The target is a peptidase S24/S26A/S26B/S26C domain-containing protein from Candidatus Kaiserbacteria.

Target sequence, possibly a single domain: MGKVFNVMKDETNDRPLDIHDYLVKHPASTFFMKMEGDGPEGSGIEEGDVLVVDRSVTAKRGSIVVMTEDGELKVTKFPSSDDSAESSLWGVVIGLLRNF

Starting nanobody, numbered sequentially along the chain: QVQLQESGGGLVQAGGSLRLSCAASGTILPILSMGWYRQAPGKERELVASIRIGGRTEYADSVKGRFTISRDNAKNTVYLQMNSLKPEDTAVYYCAVTASNSVRGSSRYYYWGQGTQVTVSS

Predicted structure:
Amino acid sequence: MGKVFNVMKDETNDRPLDIHDYLVKHPASTFFMKMEGDGPEGSGIEEGDVLVVDRSVTAKRGSIVVMTEDGELKVTKFPSSDDSAESSLWGVVIGLLRNF
Amino acid sequence: QVQLQESGGGLVQAGGSLRLSCAASGTILPILSMGWYRQAPGKERELVASIRIGGRTEYADSVKGRFTISRDNAKNTVYLQMNSLKPEDTAVYYCAVTASNSVRGSSRYYYWGQGTQVTVSS
Repeated sequence: MGKVFNVMKDETNDRPLDIHDYLVKHPASTFFMKMEGDGPEGSGIEEGDVLVVDRSVTAKRGSIVVMTEDGELKVTKFPSSDDSAESSLWGVVIGLLRNF
Repeated sequence: QVQLQESGGGLVQAGGSLRLSCAASGTILPILSMGWYRQAPGKERELVASIRIGGRTEYADSVKGRFTISRDNAKNTVYLQMNSLKPEDTAVYYCAVTASNSVRGSSRYYYWGQGTQVTVSS
């Protein structure tokens, strides 16, 4: 049910597809995090999804992002409507994994 | 597996300064808060200072204005700058780290350092 990735065109390719290598562009800045509750409306993110979050990626309008708020992490669309001094961008959601 | 490396404790005269540091390594989890607790002989362990993800800080009343906590997010390291030290600050100081593997969730993992002695002489 997730997005179809174009992984069949691996140009280095006598190796089996390694989904970790495909998804993780910057290992030192990438986290796998479980979603509790549904994500922002229209995002398609649901309870139990595993988000792939990269802290080195620059958010752009329409990105799904993880923000800090009161010492917690939340998921929202960028730009966030929350202008409080307590909110800050933590990372950008670059993919998700969903089990059925 | 989170590993905590503490440094910076020791003996200092009253009015002096020390800087504690605690580096967290080996985690694949977001770190939600880092901070310091202390325990003097015969007393319960008490919060000294903490800094949460997003930057909000908390201090015990007894240290406000004298201690400053800060965090280097790139290094997952917390620092406690302790100025104007008093004999009453003598204690074992413990690094404390809270991590989580969830967004909007309540699961938490708690890690404690081995503790470092701070002794403030008169």

Nothing here is measured in a lab: every structure and every outcome is a computed prediction.

Is the nanobody a worse binder with I28M and S100T than it is at the start?

Result: No, it is predicted to bind better. Binder position 28, in CDR1, only grazes target F31 before and after. Position 100, in CDR3, trades a faint touch on target M33 for one on L73. These marginal contacts do not explain the gain. The mutant becomes the current lead, so both mutations carry forward.

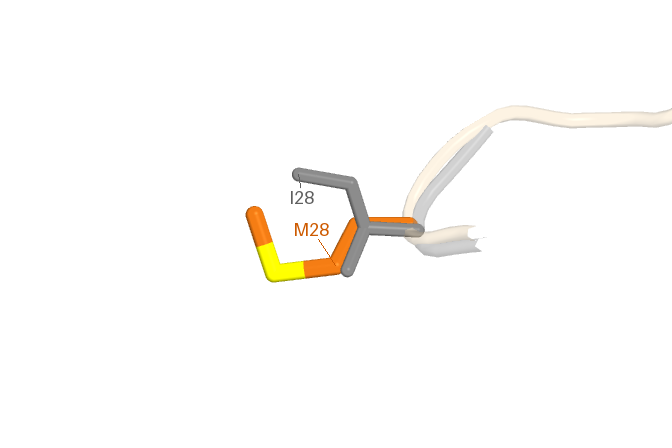
I28M, with no target residue near enough to draw; close-ups show old side chains in gray, new ones in orange and target residues in blue. Dashes in these pictures mark polar contacts in a single prediction; the discussion ignores those that don't recur across predictions.

After L32D and G105S, how well does the binder bind?

Result: Probably far less well than the current lead, and the prediction finds no reliable placement on the target. In the lead, binder L32 in CDR1 rests on target L73, while G105 in CDR3 brushes target E36 and E72. Aspartate would put a charge beside a hydrophobic residue and near acidic E72, a plausible cause, though the two mutations are not separated here.

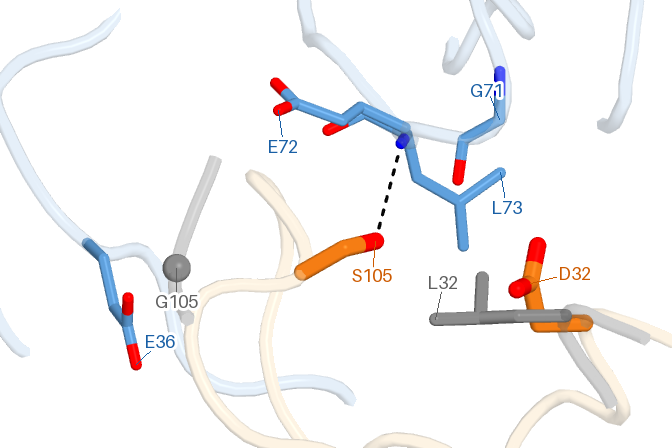
L32D and G105S near target E36, G71, E72 and L73.

Do V103D and S106V improve binding to the target?

Result: No, predicted binding is much worse, with no trustworthy bound structure. In the current lead, binder V103 nestles among target M33, L73, K74 and V75, and its backbone hydrogen-bonds to that of target K34 and E36. Binder S106 only skims E36. Burying a charge in such oily surroundings is costly, which makes V103D the likelier cause.

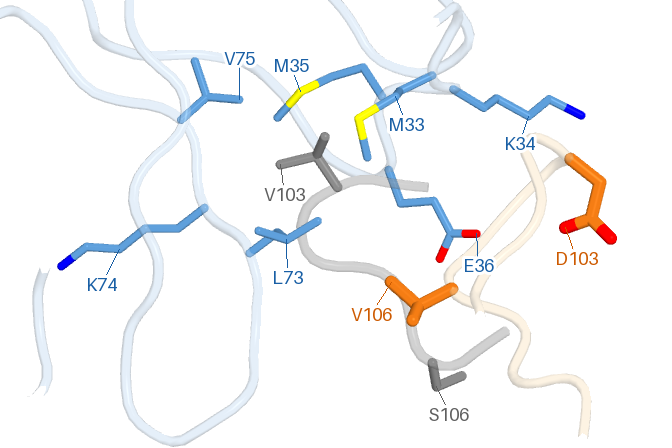
V103D and S106V, overlaid on the earlier design's pose, with target M33 through E36 and L73 through V75.

If we swap in I53P and N101P, does the binder hold onto the target any differently?

Result: Yes, it is expected to lose much of its hold, and its position becomes uncertain. In the current lead, binder I53 in CDR2 lies against target T68, G71 and W90, and N101 in CDR3 makes a backbone-to-backbone hydrogen bond with target K34. Proline lacks an amide hydrogen and restricts the chain's shape, so it could disturb either loop.

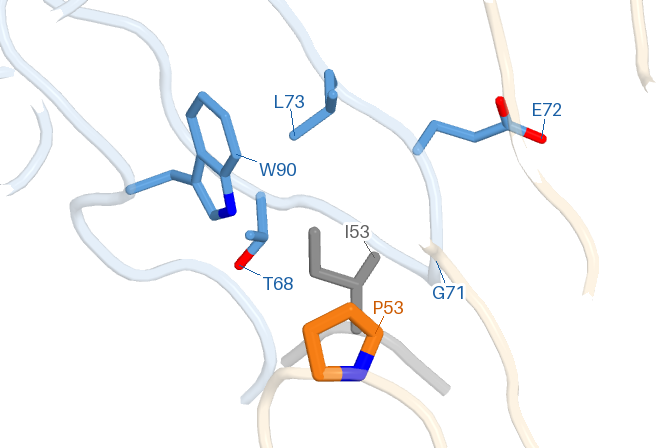
I53P, overlaid on the earlier design's pose, with target T68, G71, E72, L73 and W90.

If P30F and N101V were the only differences from the current lead, would binding remain the same?

Result: No, predicted binding would fall sharply, leaving no dependable binding mode. Binder P30 in CDR1 fits against a hydrophobic patch of target F31, M33, L73 and W90. Phenylalanine suits that chemistry but may be too large. Branched valine might also distort the backbone where binder position 101 meets target K34.

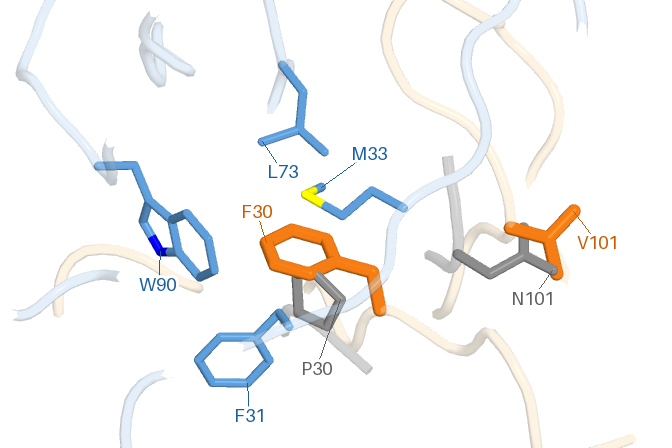
P30F and N101V, with target F31, M33, L73 and W90.

Is the binder worse after N101E and R104K than the current lead is?

Result: No, it is predicted to bind about the same, and the lead stays. Binder E101 keeps the backbone bond to target K34, so asparagine itself seems unnecessary. Binder K104 loses arginine's hydrogen bond to the backbone of target D38 and leans on M35 instead of K74, but retains the backbone bond with L73. Preserving the main-chain pairing may be why little changes.

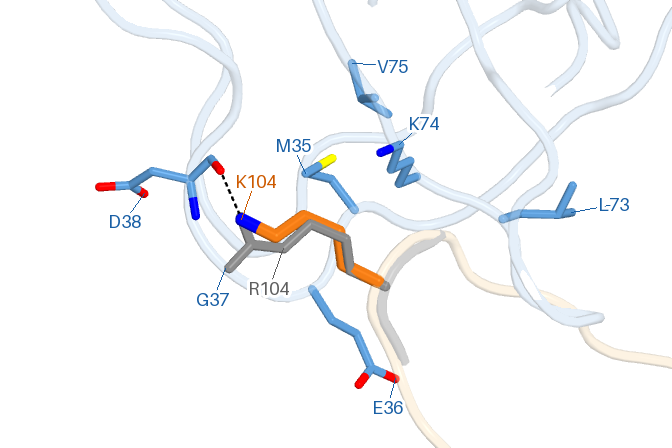
R104K near target M35 through D38 and L73 through V75.

After L29Q and V103I, how well does the binder bind?

Result: Probably about as well as before, so neither mutation is kept. Binder position 29 hardly reaches target F31 in either form. Binder I103 adds contacts with target M35 and V66 but gives up L73 and the backbone bond with E36, while binder S102 gains a hydrogen bond to E36. The pocket appears to accept a slightly larger hydrophobic side chain.

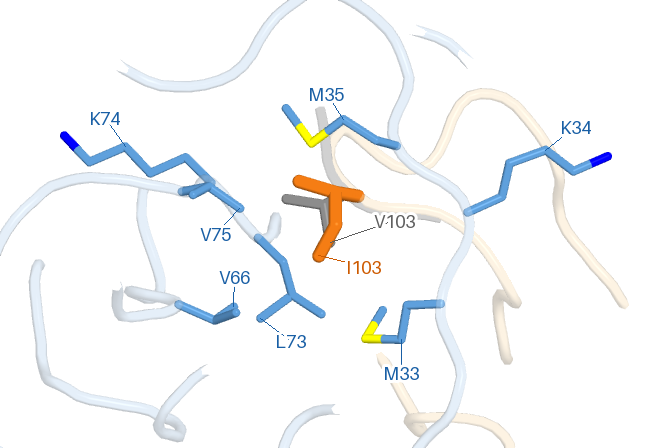
V103I among target M33, K34, M35, V66, L73, K74 and V75.

Do I53W and S102W improve binding to the target?

Result: No, they make predicted binding far worse, and no convincing complex emerges. In the current lead, binder I53 already meets target T68, G71 and W90, and small S102 sits against target K34 and E36. Tryptophan's broad, rigid ring may not fit at one or both sites.

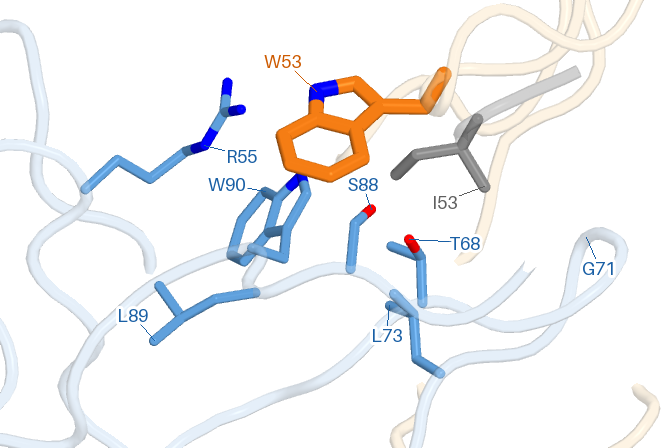
I53W with target R55, T68, G71, L73, S88, L89 and W90.

If we swap in R108M, does the binder hold onto the target any differently?

Result: Yes, its predicted hold weakens. Binder R108 in CDR3 forms a salt bridge with target E72, whereas uncharged methionine makes no lasting contact. Binder S102 and S106 gain hydrogen bonds to target E36, but V103 loses its backbone bond to that residue. Since this mutation stands alone, it is good evidence that the charge pair matters.

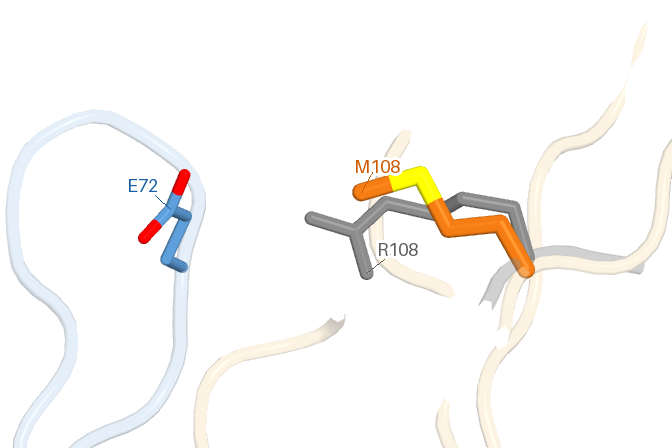
R108M beside target E72.

If V103E and G105N were the only differences from the current lead, would binding remain the same?

Result: No, it would be expected to drop steeply, with no clear way for the binder to dock. Like aspartate earlier, glutamate brings a negative charge to where binder V103 lies against target M33, L73 and V75. That is a likely cause, though asparagine at 105 could also crowd the loop near target E36 and E72.

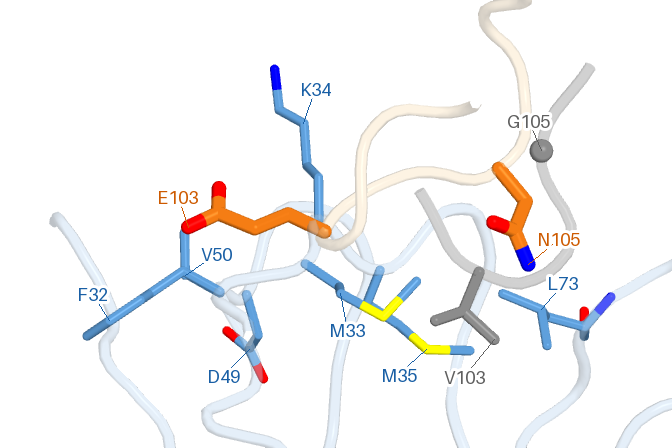
V103E and G105N, overlaid on the earlier design's pose, with target F32 through M35, D49, V50 and L73.

Is the binder worse after V103L and R108T than the current lead is?

Result: Yes, it is predicted to bind worse. Binder L103 keeps its backbone bonds and reaches target L51 and V66, although it and binder R104 both lose contact with target K74. Binder T108 cannot replace the salt bridge to target E72. New hydrogen bonds from binder S102, S106 and S107 to target E36 apparently do not compensate. Given R108M, the lost arginine may be enough to explain the decline.

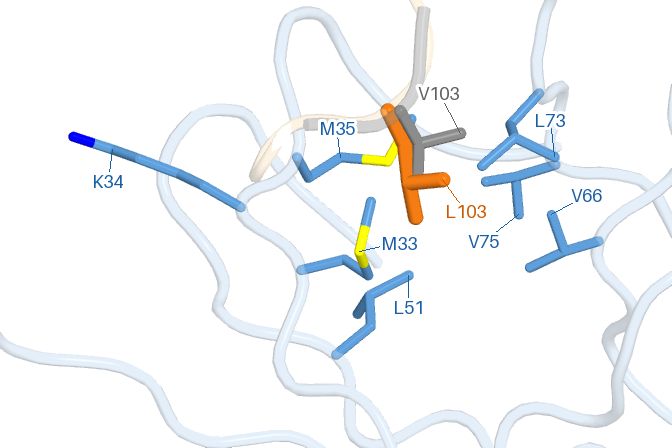
V103L among target M33, K34, M35, L51, V66, L73 and V75.

After L32K and R52K, how well does the binder bind?

Result: Probably less well than the current lead. Binder K32 leaves target L73 and forms a salt bridge with E72. In CDR2, binder K52 still touches target G71 but loses arginine's hydrogen bond to the backbone of D70. Either loss could be responsible, and a new salt bridge does not guarantee a net gain.

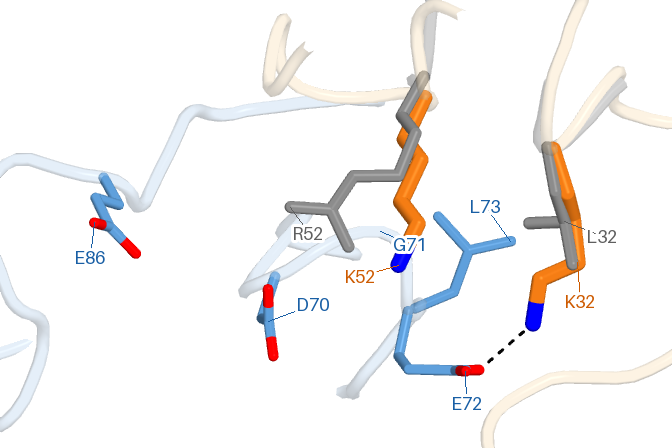
L32K and R52K near target D70 through L73 and E86.

Do P30G and R104T improve binding to the target?

Result: No, the predicted effect is roughly neutral, and the lead is unchanged. Binder G30 only grazes the hydrophobic patch that proline covered. Binder T104 keeps the backbone bond with target L73, rests on M35 and K74, and hydrogen-bonds to the backbone of E36 instead of D38. Binder V103 exchanges target K74 for M35 and V66, and S102 bonds to E36. Gains in CDR3 may offset a loss in CDR1, or both mutations may matter little.

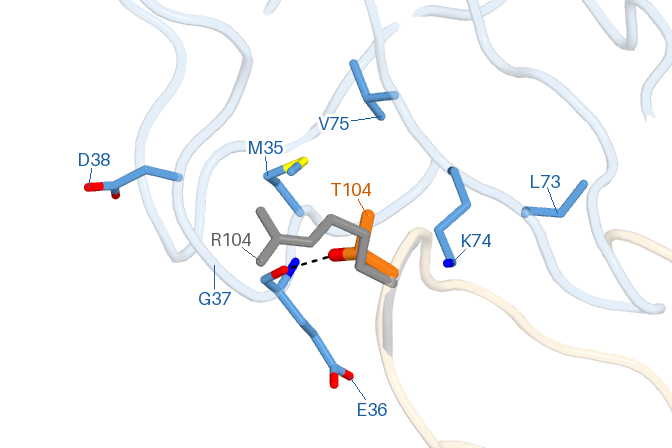
R104T near target M35 through D38 and L73 through V75.

If we swap in R104N, does the binder hold onto the target any differently?

Result: Yes, it is predicted to hold on better, and this mutant becomes the current lead. Binder N104 keeps the backbone bond with target L73, rests on M35 and K74, and hydrogen-bonds to the backbone of V75 instead of D38. Binder V103 shifts from target L73 and K74 toward M35 and V66, and S102 bonds to E36. Threonine brought similar shifts, so the distinguishing feature may be asparagine's bond to V75, which arginine, lysine and threonine all lack.

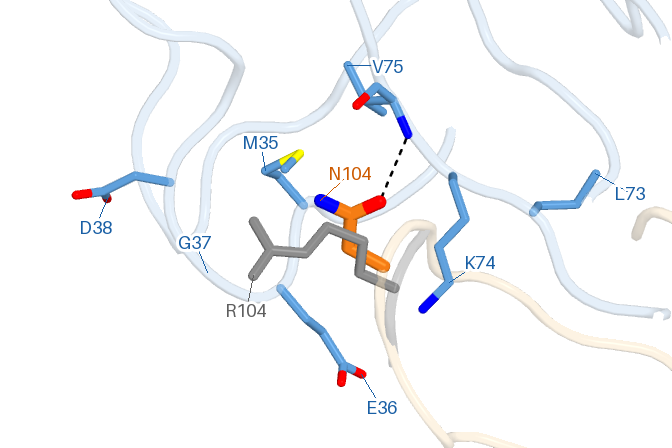
R104N near target M35 through D38 and L73 through V75.

If G105K and S106Y were the only differences from the current lead, would binding remain the same?

Result: No, predicted binding would decrease greatly. Despite its positive charge, binder K105 only brushes target E36, as glycine does. Binder Y106 lies against target E72 and loses the hydrogen bond from serine's backbone to E36. These contacts hardly account for so large a drop; the two bulky residues may strain CDR3.

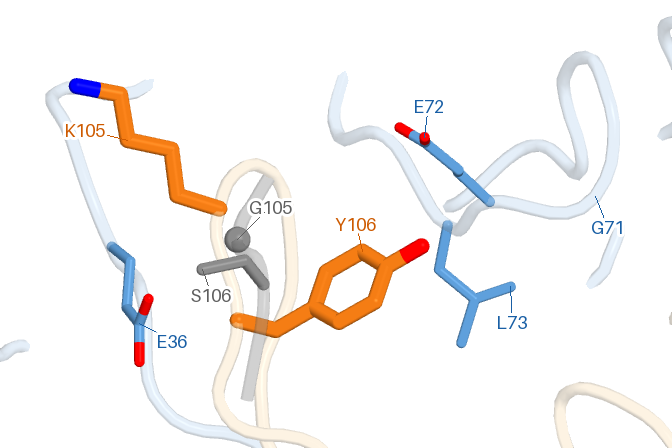
G105K and S106Y near target E36, G71, E72 and L73.

Is the binder worse after V103I and N104R than the current lead is?

Result: Yes, it is predicted to bind worse. Binder I103 keeps valine's contacts and adds target L51 and K74. The restored binder R104 regains the bond to the backbone of target D38, but loses the bond to V75 and the contact with K74. As V103I was part of a neutral mutant earlier, undoing R104N is the likelier cause.

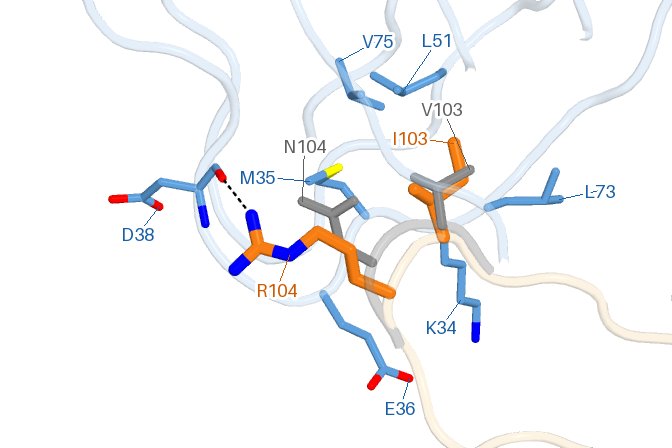
V103I and N104R with target K34, M35, E36, D38, L51, L73 and V75.

After S102K and G105S, how well does the binder bind?

Result: Probably better than the current lead, which it replaces. Binder K102 forms a salt bridge with target E36 in place of serine's hydrogen bond and its contact with K34. Binder S105 now rests against E36 and hydrogen-bonds to it. Together they appear to outweigh lost bonds from binder S106 and S107 to E36, and from R52 to the backbone of target D70. Neither can be credited alone, but serine's fit here points to L32D as the trouble in the earlier G105S mutant.

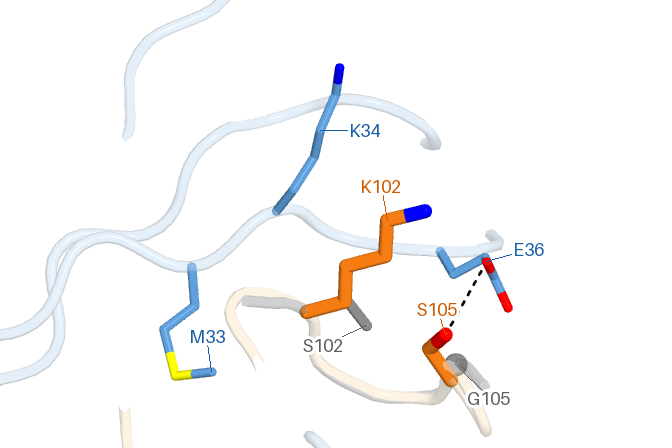
S102K and G105S with target M33, K34 and E36.

This last mutant is the best design overall. It carries I28M, S100T, S102K, R104N and G105S, and is predicted to bind far better than the starting nanobody, with a confidently modelled interface.

Final sequence: QVQLQESGGGLVQAGGSLRLSCAASGTMLPILSMGWYRQAPGKERELVASIRIGGRTEYADSVKGRFTISRDNAKNTVYLQMNSLKPEDTAVYYCAVTATNKVNSSSRYYYWGQGTQVTVSS

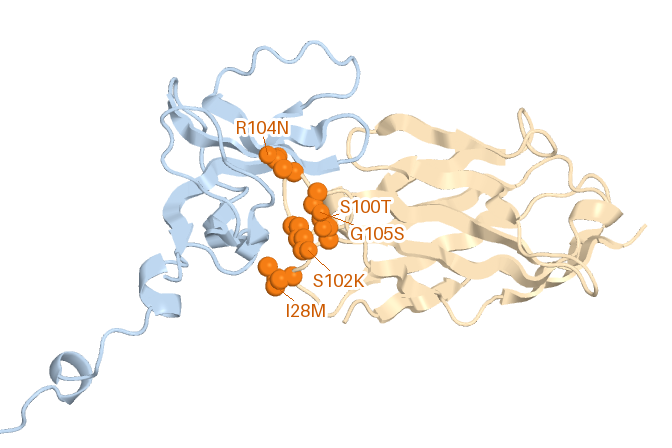
The whole final complex, with the target in pale blue, the binder in pale orange and side chains that differ from the start as orange spheres.

The predictions favor a CDR3 whose backbone pairs with the target's: binder position 101 with target K34, 103 with K34 and E36, and 104 with L73. Position 103 calls for a medium hydrophobic side chain, such as valine, against target M33, M35, V66 and V75. At 104, asparagine does best, probably by reaching the backbone of V75. Around this core, the favored residues complement the target's acids: binder K102 and S105 at target E36, and R108 at E72.

The other loops cover the neighboring surface. Binder P30, L32 and I53 lie on the hydrophobic patch around target F31, M33, L73 and W90, where modest nonpolar residues look safest. Binder R52 touches target D70 and G71 and forms a salt bridge with E86, which binder R56 also contacts.

The predictions argue most clearly against losing R108 or reverting N104. Judging from paired mutations, they also disfavor acids at binder position 103, charges at 32, proline at 53, proline or valine at 101, large aromatics at 30, 53 or 102, and bulky residues at 105 and 106.